# A nanobody on the helical face of a Proteus HTH cro/C1-type domain

## The covered surface

The target is an HTH cro/C1-type domain-containing protein from Proteus, and the binder is a nanobody. The binder covers a mostly helical patch. Basic residues R17, R20 and R46 run through it, with polar H14, Q18, Q38, Q39 and S42 between them, greasy I10, L21 and V22 at its margins, and acidic E45 and E48 close to R46.

Target sequence: MKNKKKKIDIKIGHFIRQRRLVLGLNGKDLAEKLNLSQQQISRYERGECSFSFYTLILFLKALDEDINNYIKCFDFESYLNN

Starting binder sequence: QVQLAETGGGLVQPGGARTLSCAASESNPNILFMGWYRQAPGKPRELVAEITDKGDTNYGDSLKGRFTISRDNAANTVNLQMNNLAPEDTALYYCNADIRGWGGDHDYWGQGTQVTVSS

Both chains are numbered sequentially as shown, not by an antibody scheme. Every structure and every outcome below is computed, with binding judged from modelled complexes rather than measured.

In the starting design, the binder's E50, D98 and D107 form salt bridges with target R17, and N96 hydrogen-bonds to it. F33 lies against H14 and R17, L32 against R46, L47 against Q18, and Y37 and W109 against L21. Each design below changes the working design, meaning the best one so far.

## CDR2 and CDR3 beside H14, R17 and Q38

The first design carries two mutations, D to P at position 56 in CDR2 and D to L at position 105 in CDR3. D56 has no lasting contact with the target, and D105 only grazes target Q38. Against the target, this variant is predicted to perform worse than the working design, which stays unchanged. Neither new side chain is placed with confidence. Leucine gives up a charge in polar surroundings and proline stiffens the backbone, so either could contribute, but the two are not separated.

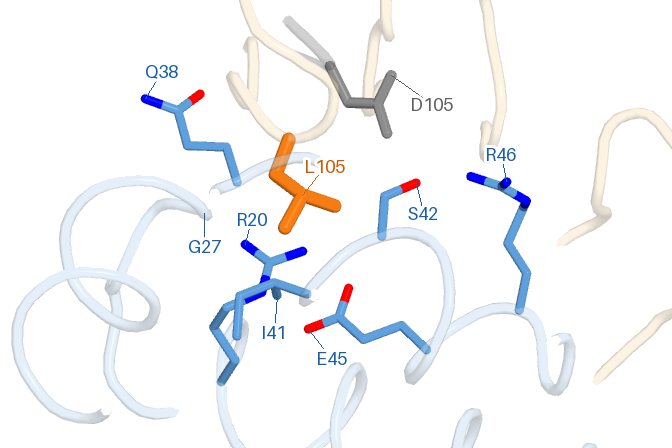
Close-up of D to L at position 105, with the old side chain in gray, the new one in orange and target residues, including Q38, S42 and R46, in blue. These views use one predicted model apiece and draw its polar contacts as dashes; the discussion ignores those that don't recur across predictions.

The next mutation is N to F at position 96 in CDR3, where N96 hydrogen-bonds to target R17. With F96, the binder is predicted to bind less tightly, and the mutation is dropped. The model does not settle on a position for the phenylalanine. A likely reason is that its side chain cannot replace the hydrogen bond.

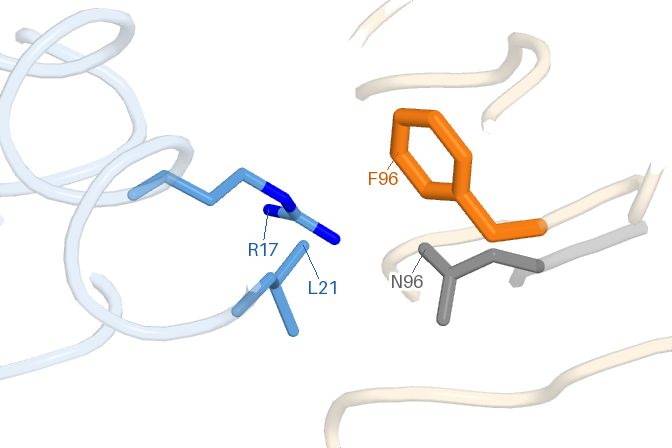
Close-up of N to F at position 96, with target residues R17 and L21.

At position 58 in CDR2, N changes to T. N58 makes only a glancing contact with target K11. The T58 variant is computed to be an improved binder, and it becomes the working design. T58 now rests against target Q18, while Y37 also reaches V22 and D98 lies against R17. Threonine's small side chain, part polar and part greasy, plausibly suits the glutamine.

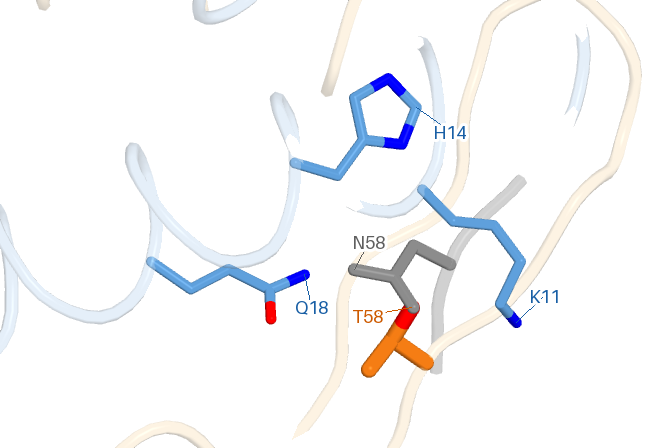
Close-up of N to T at position 58, with target residues K11, H14 and Q18.

## The aromatic and acidic residues facing R17

Two mutations come together here: F to G at position 33 in CDR1 and D to E at position 98 in CDR3. In the working design, F33 covers parts of target H14, R17 and R46, and D98 forms salt bridges with R17 and R46. Against the target, the double variant is predicted to perform worse than the working design, which is kept. G33 has no steady contact. E98 keeps its salt bridge with R17 but not the one with R46, and sits near the like-charged E45. Elsewhere, D107 gains contact with L21 and R100 loses a salt bridge with E48. The missing aromatic surface probably matters, though the shift at 98 may share the blame.

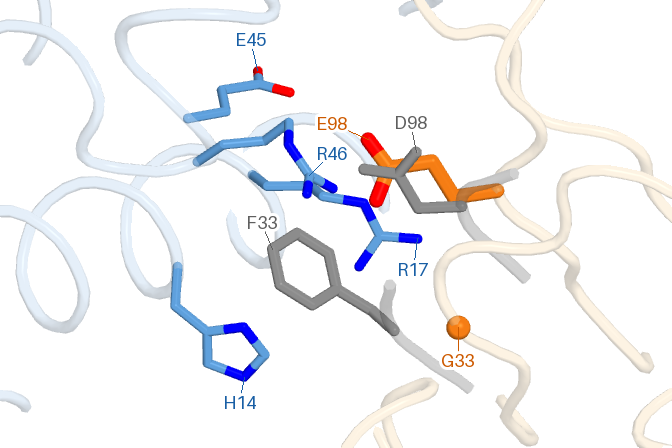
Close-up of F to G at position 33 and D to E at position 98, with target residues H14, R17, E45 and R46.

Next, E changes to Y at position 50 in CDR2. E50 pairs its charge with target R17 and hydrogen-bonds to Q18. With Y50, the binder is predicted to bind far less tightly, and E50 stays. The tyrosine has no reliable modelled position. It is uncharged, so it cannot restore the salt bridge, which probably accounts for much of the drop.

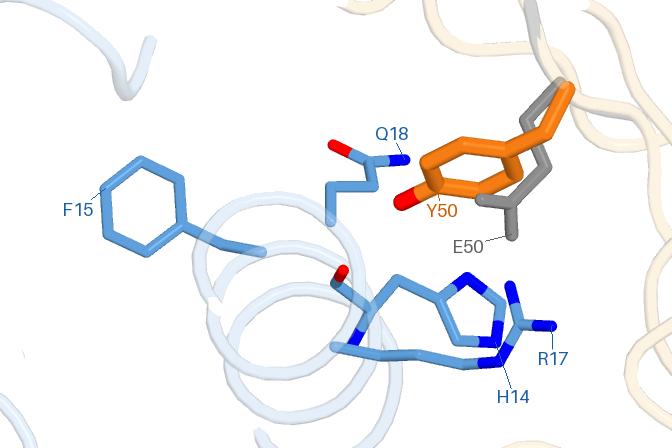
Close-up of E to Y at position 50, laid onto the earlier design's pose, with target residues H14, F15, R17 and Q18.

Position 58 changes again, from T to I. T58 rests against target Q18. The I58 variant is computed to be an impaired binder, so T58 remains. The isoleucine's placement is uncertain. It is bulkier than threonine and has no hydroxyl, which may fit poorly beside a polar glutamine.

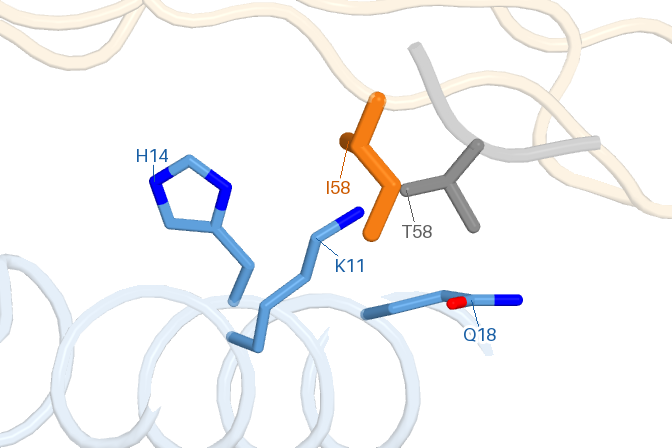
Close-up of T to I at position 58, with target residues K11, H14 and Q18.

The following design joins D to S at position 105 with D to N at position 107, both in CDR3. D105 just brushes target Q38, whereas D107 forms salt bridges with R17 and R20. Against the target, this variant is predicted to perform much worse than the working design, which is retained. Neither replacement is confidently positioned. Asparagine lacks the charge that D107 offers two arginines, a plausible cause, but S105 changes at the same time.

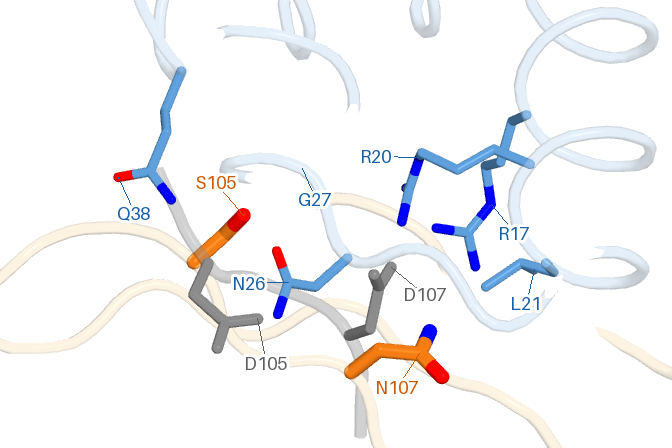
Close-up of D to S at position 105 and D to N at position 107, with target residues that include R17, R20, L21 and Q38.

## From R46 across to Q18 and S42

This design combines L to Y at position 32 in CDR1 with T to S at position 58 in CDR2. L32 lies against target R46, and T58 against Q18. With both mutations, the binder is predicted to bind more tightly, and both are carried forward. Y32 keeps the contact with R46, S58 hydrogen-bonds to Q18, and D107 gains contact with L21. An aromatic ring suits an arginine, and a small hydroxyl suits a glutamine, but the gain cannot be divided between them.

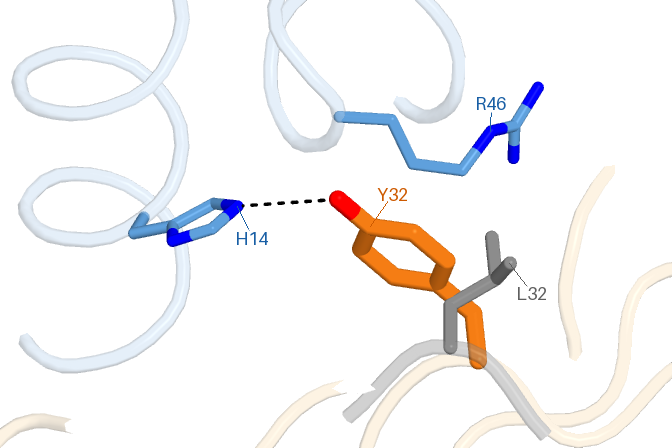
Close-up of L to Y at position 32, with target residues H14 and R46.

In CDR3, A changes to Q at position 97 and D to Y at position 98. A97 scarcely meets target R17, and D98 forms a salt bridge with it. The double variant is computed to be a severely impaired binder, and neither mutation is kept. Q97 adds little. Y98 lies against R17 and S42 and hydrogen-bonds to S42. D105 exchanges a backbone hydrogen bond to S42 for one from its side chain, and D107 loses L21. These mixed changes do not clearly explain so large a drop.

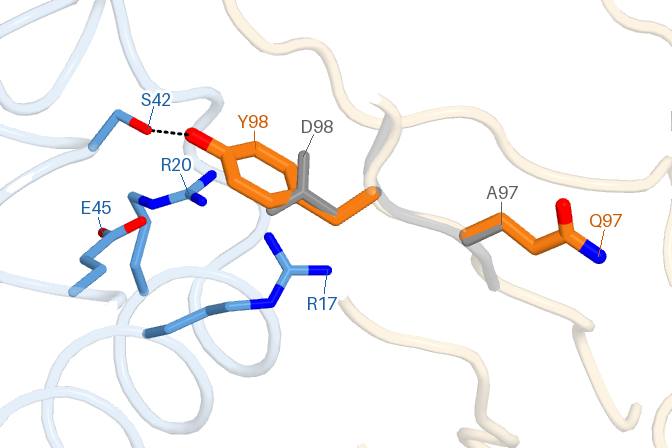
Close-up of A to Q at position 97 and D to Y at position 98, with target residues R17, R20, S42 and E45.

Another design pairs F to D at position 33 with G to H at position 104 in CDR3. F33 covers target H14, R17 and R46, while G104 skims Q38, Q39 and S42. Against the target, this variant is predicted to perform much worse than the working design, which stands. D33 hydrogen-bonds to H14 but no longer covers the arginines, H104 touches only Q38 lightly, and the backbone of D105 loses a hydrogen bond to Q38. The small aspartate probably cannot replace the phenylalanine's broad surface, although H104 may add to the harm.

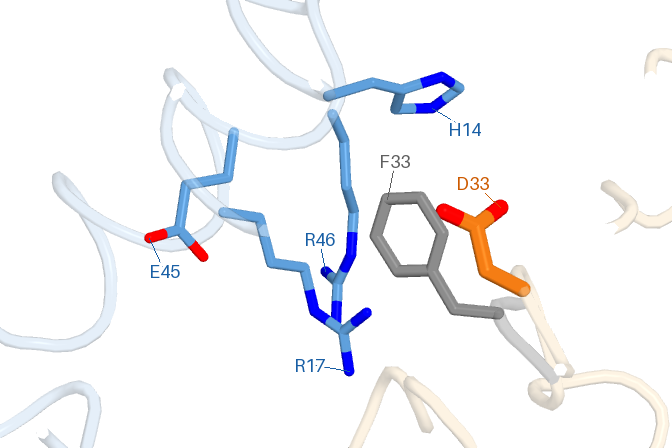
Close-up of F to D at position 33, with target residues H14, R17, E45 and R46.

## The I10 and H14 edge and the Q38 and Q39 rim

D changes to Y at position 56 in CDR2, where D56 touches target H14 only slightly. With Y56, the binder is predicted to bind about as tightly as before, and the mutation is not carried forward. Y56 lies against I10, and G103 gains a backbone-to-backbone hydrogen bond with Q39. The aromatic ring suits greasy I10, but the added contacts bring no clear predicted benefit.

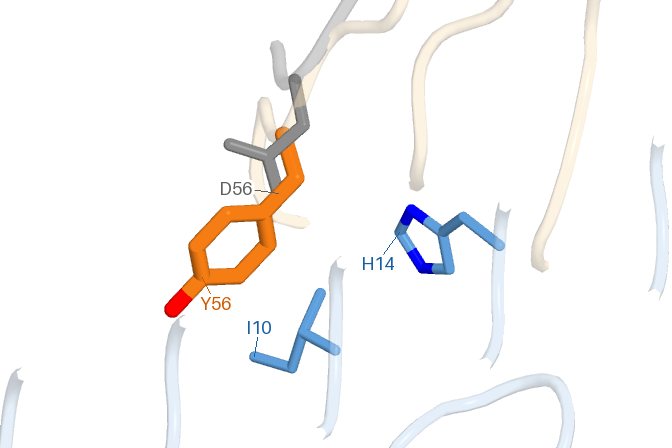
Close-up of D to Y at position 56, with target residues I10 and H14.

Two mutations follow together, T to N at position 52 in CDR2 and G to R at position 104 in CDR3. T52 makes slight contact with target H14, and G104 skims Q38, Q39 and S42. The double variant is computed to be an impaired binder, and the working design is unchanged. N52 now rests on H14, the side chain of Y32 hydrogen-bonds to the backbone of R46, and R100 lies against R46. However, R104 comes near K28, and the backbone of D105 loses its hydrogen bond to S42. Repulsion between R104 and K28 is a reasonable suspect, though N52 is not cleared.

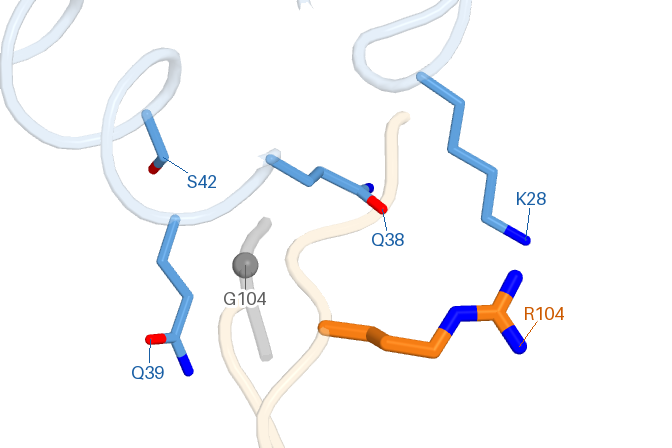
Close-up of G to R at position 104, with target residues K28, Q38, Q39 and S42.

The next design has F to Y at position 33 and D to S at position 107. F33 covers target H14, R17 and R46, and D107 forms salt bridges with R17 and R20 while touching L21. Against the target, this variant is predicted to perform worse than the working design, which is kept. Y33 still meets H14 and R17, and its side chain hydrogen-bonds to the backbone of E45, but its contact with R46 is gone. S107 only grazes R17 and L21, and D98 sits near like-charged E45. The missing charge at 107 is a likely factor, with the change at 33 a possible second.

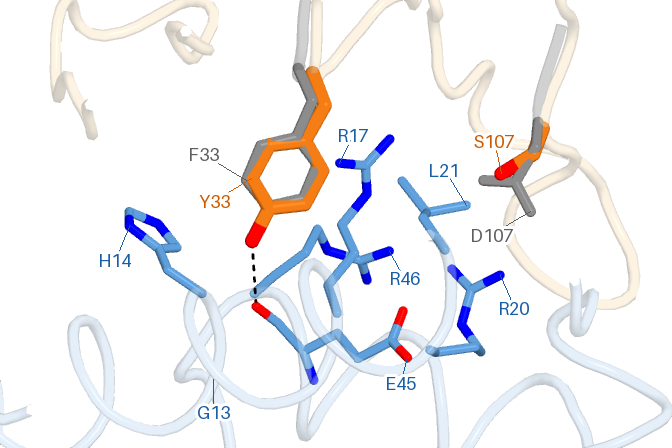
Close-up of F to Y at position 33 and D to S at position 107, with target residues that include H14, R17, R20, L21 and R46.

At position 103 in CDR3, G changes to H. G103 has only light contact with target Q38 and Q39. With H103, the binder is predicted to bind about as tightly, and G103 stays. The histidine finds no steady partner, while R100 comes to rest against R46. Little is lost because the glycine contributes little to begin with.

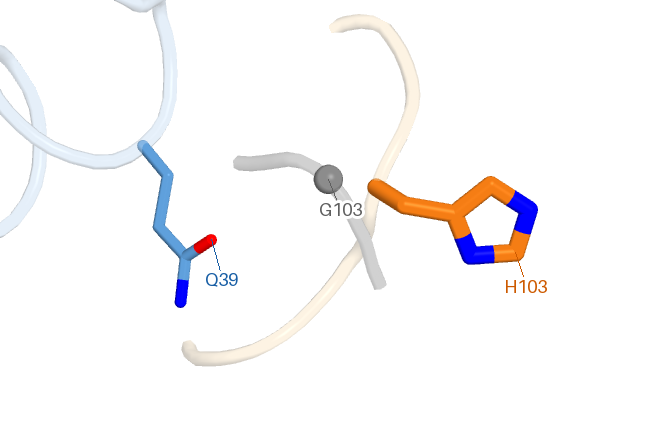
Close-up of G to H at position 103, with target residue Q39.

Position 56 is changed again, this time from D to E. D56 touches target H14 only slightly. The E56 variant is computed to be an equivalent binder, and D56 remains. E56, with its longer side chain, lies more fully against H14, but that extra contact seems to be worth little.

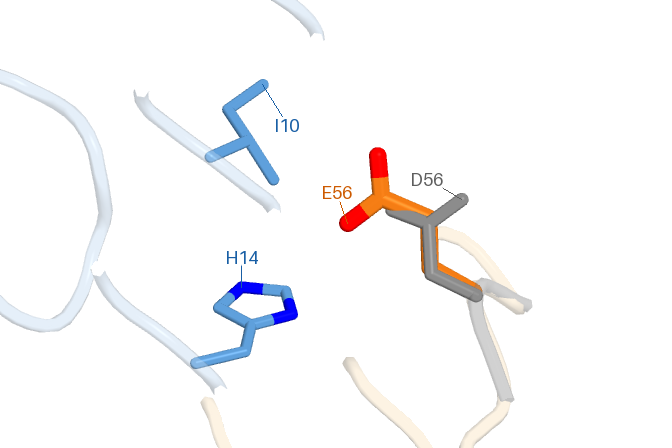
Close-up of D to E at position 56, with target residues I10 and H14.

## CDR3 between R17 and E48, with CDR2 alongside

D to Y at position 98 now appears alone. D98 forms a salt bridge with target R17. Against the target, the Y98 variant is predicted to perform on par with the working design, which keeps D98. Y98 lies against R17 and S42 and hydrogen-bonds to S42, contacts that may offset the missing salt bridge. The earlier steep drop therefore seems to depend on Q97, alone or in combination with Y98.

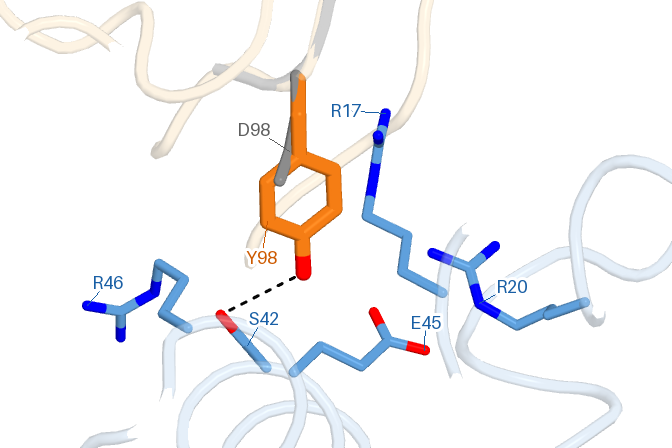
Close-up of D to Y at position 98, with target residues that include R17, S42, E45 and R46.

Here R changes to K at position 100 and G to S at position 103. R100 sits near like-charged target R46 and forms a salt bridge with E48, while G103 grazes Q38 and Q39. With both mutations, the binder is predicted to bind about as tightly, and neither is adopted. K100 remains near R46 without the salt bridge to E48, S103 behaves like the glycine, and the backbone of W102 gains a hydrogen bond to Q39. That new bond may compensate for the lost one.

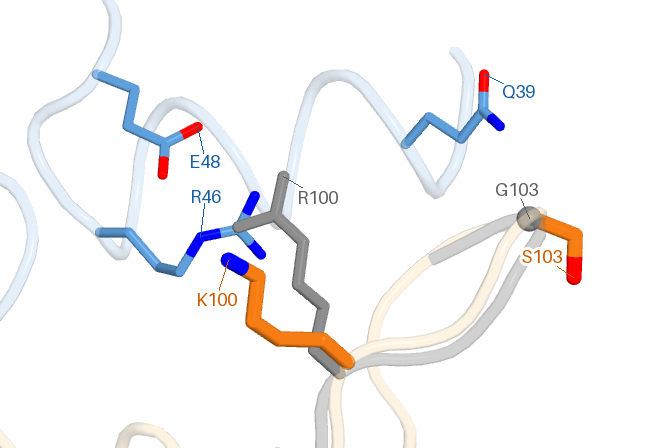
Close-up of R to K at position 100 and G to S at position 103, with target residues Q39, R46 and E48.

This design joins S to I at position 58 with D to L at position 98. S58 hydrogen-bonds to target Q18, and D98 forms a salt bridge with R17. The double variant is computed to be a severely impaired binder, and both mutations are dropped. I58 rests against H14 and L98 against R17. D105 gains a side-chain hydrogen bond to S42, but Y37 loses V22 and E50 loses its hydrogen bond to Q18. Two greasy side chains replace polar contacts, which probably costs binding, though the shares are unknown.

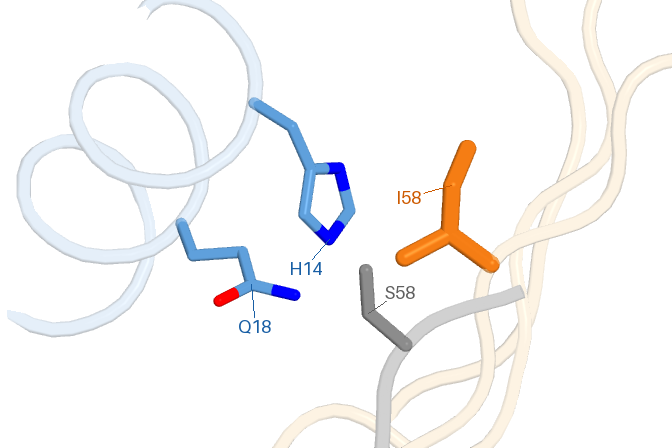
Close-up of S to I at position 58, with target residues H14 and Q18.

D to Y at position 56 returns, now together with D to N at position 98. D56 touches target H14 slightly, and D98 forms a salt bridge with R17. Against the target, this variant is predicted to perform better than the working design, and both mutations are carried forward. Y56 lies against I10, N98 stays against R17 without the salt bridge, and R100 gains contact with R46. Since Y56 alone is level, the gain seems to need N98, either by itself or with Y56. The contacts do not show which.

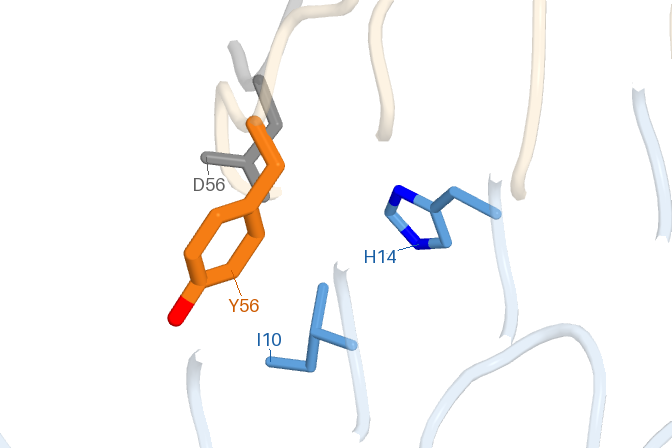
Close-up of D to Y at position 56, with target residues I10 and H14.

## The best design

This last working design is the best overall, and it is predicted to be much better than the start. It differs by L to Y at position 32, D to Y at 56, N to S at 58 and D to N at 98.

Final binder sequence: QVQLAETGGGLVQPGGARTLSCAASESNPNIYFMGWYRQAPGKPRELVAEITDKGYTSYGDSLKGRFTISRDNAANTVNLQMNNLAPEDTALYYCNANIRGWGGDHDYWGQGTQVTVSS

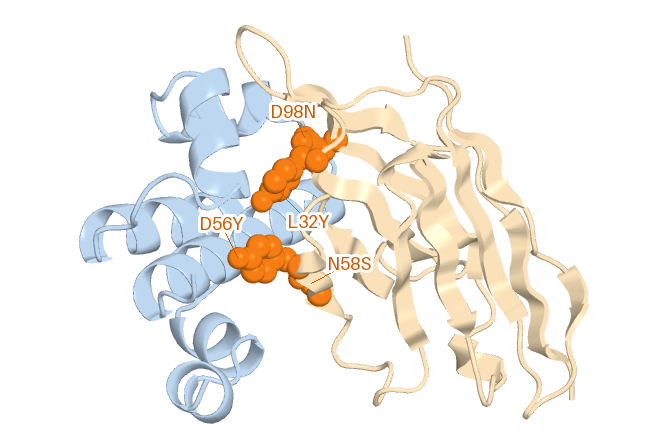
The whole final complex, with the target in pale blue, the binder in pale orange and the side chains that differ from the start as orange spheres.

## What this target wants from a binder

The predictions favor a polar and acidic centre around target R17. E50 is the clearest case, since replacing it alone is computed to be very costly. N96 also appears to need its hydrogen-bonding side chain. D107 likely matters for its charge toward R17 and R20, although both of its replacements are tested alongside other mutations. Position 98 is more tolerant: tyrosine alone is level, and asparagine belongs to an improved pair, so a charge there does not seem essential.

Beside Q18, position 58 favors a small hydroxyl side chain, threonine or serine, over bulky isoleucine. Position 33 appears to want phenylalanine across H14, R17 and R46, as glycine, aspartate and tyrosine all appear in weaker designs, though always with a second mutation. Tyrosine at 32, against R46, and at 56, against I10, fits the best design, but neither is shown to help alone.

Along the Q38 and Q39 rim, position 103 tolerates change. Histidine or arginine at 104, and leucine or serine at 105, occur only in weaker pairs, so they are best treated with caution. Overall, the predictions advise against removing acidic or hydrogen-bonding groups near R17, placing greasy bulk beside Q18, or bringing positive charge near K28.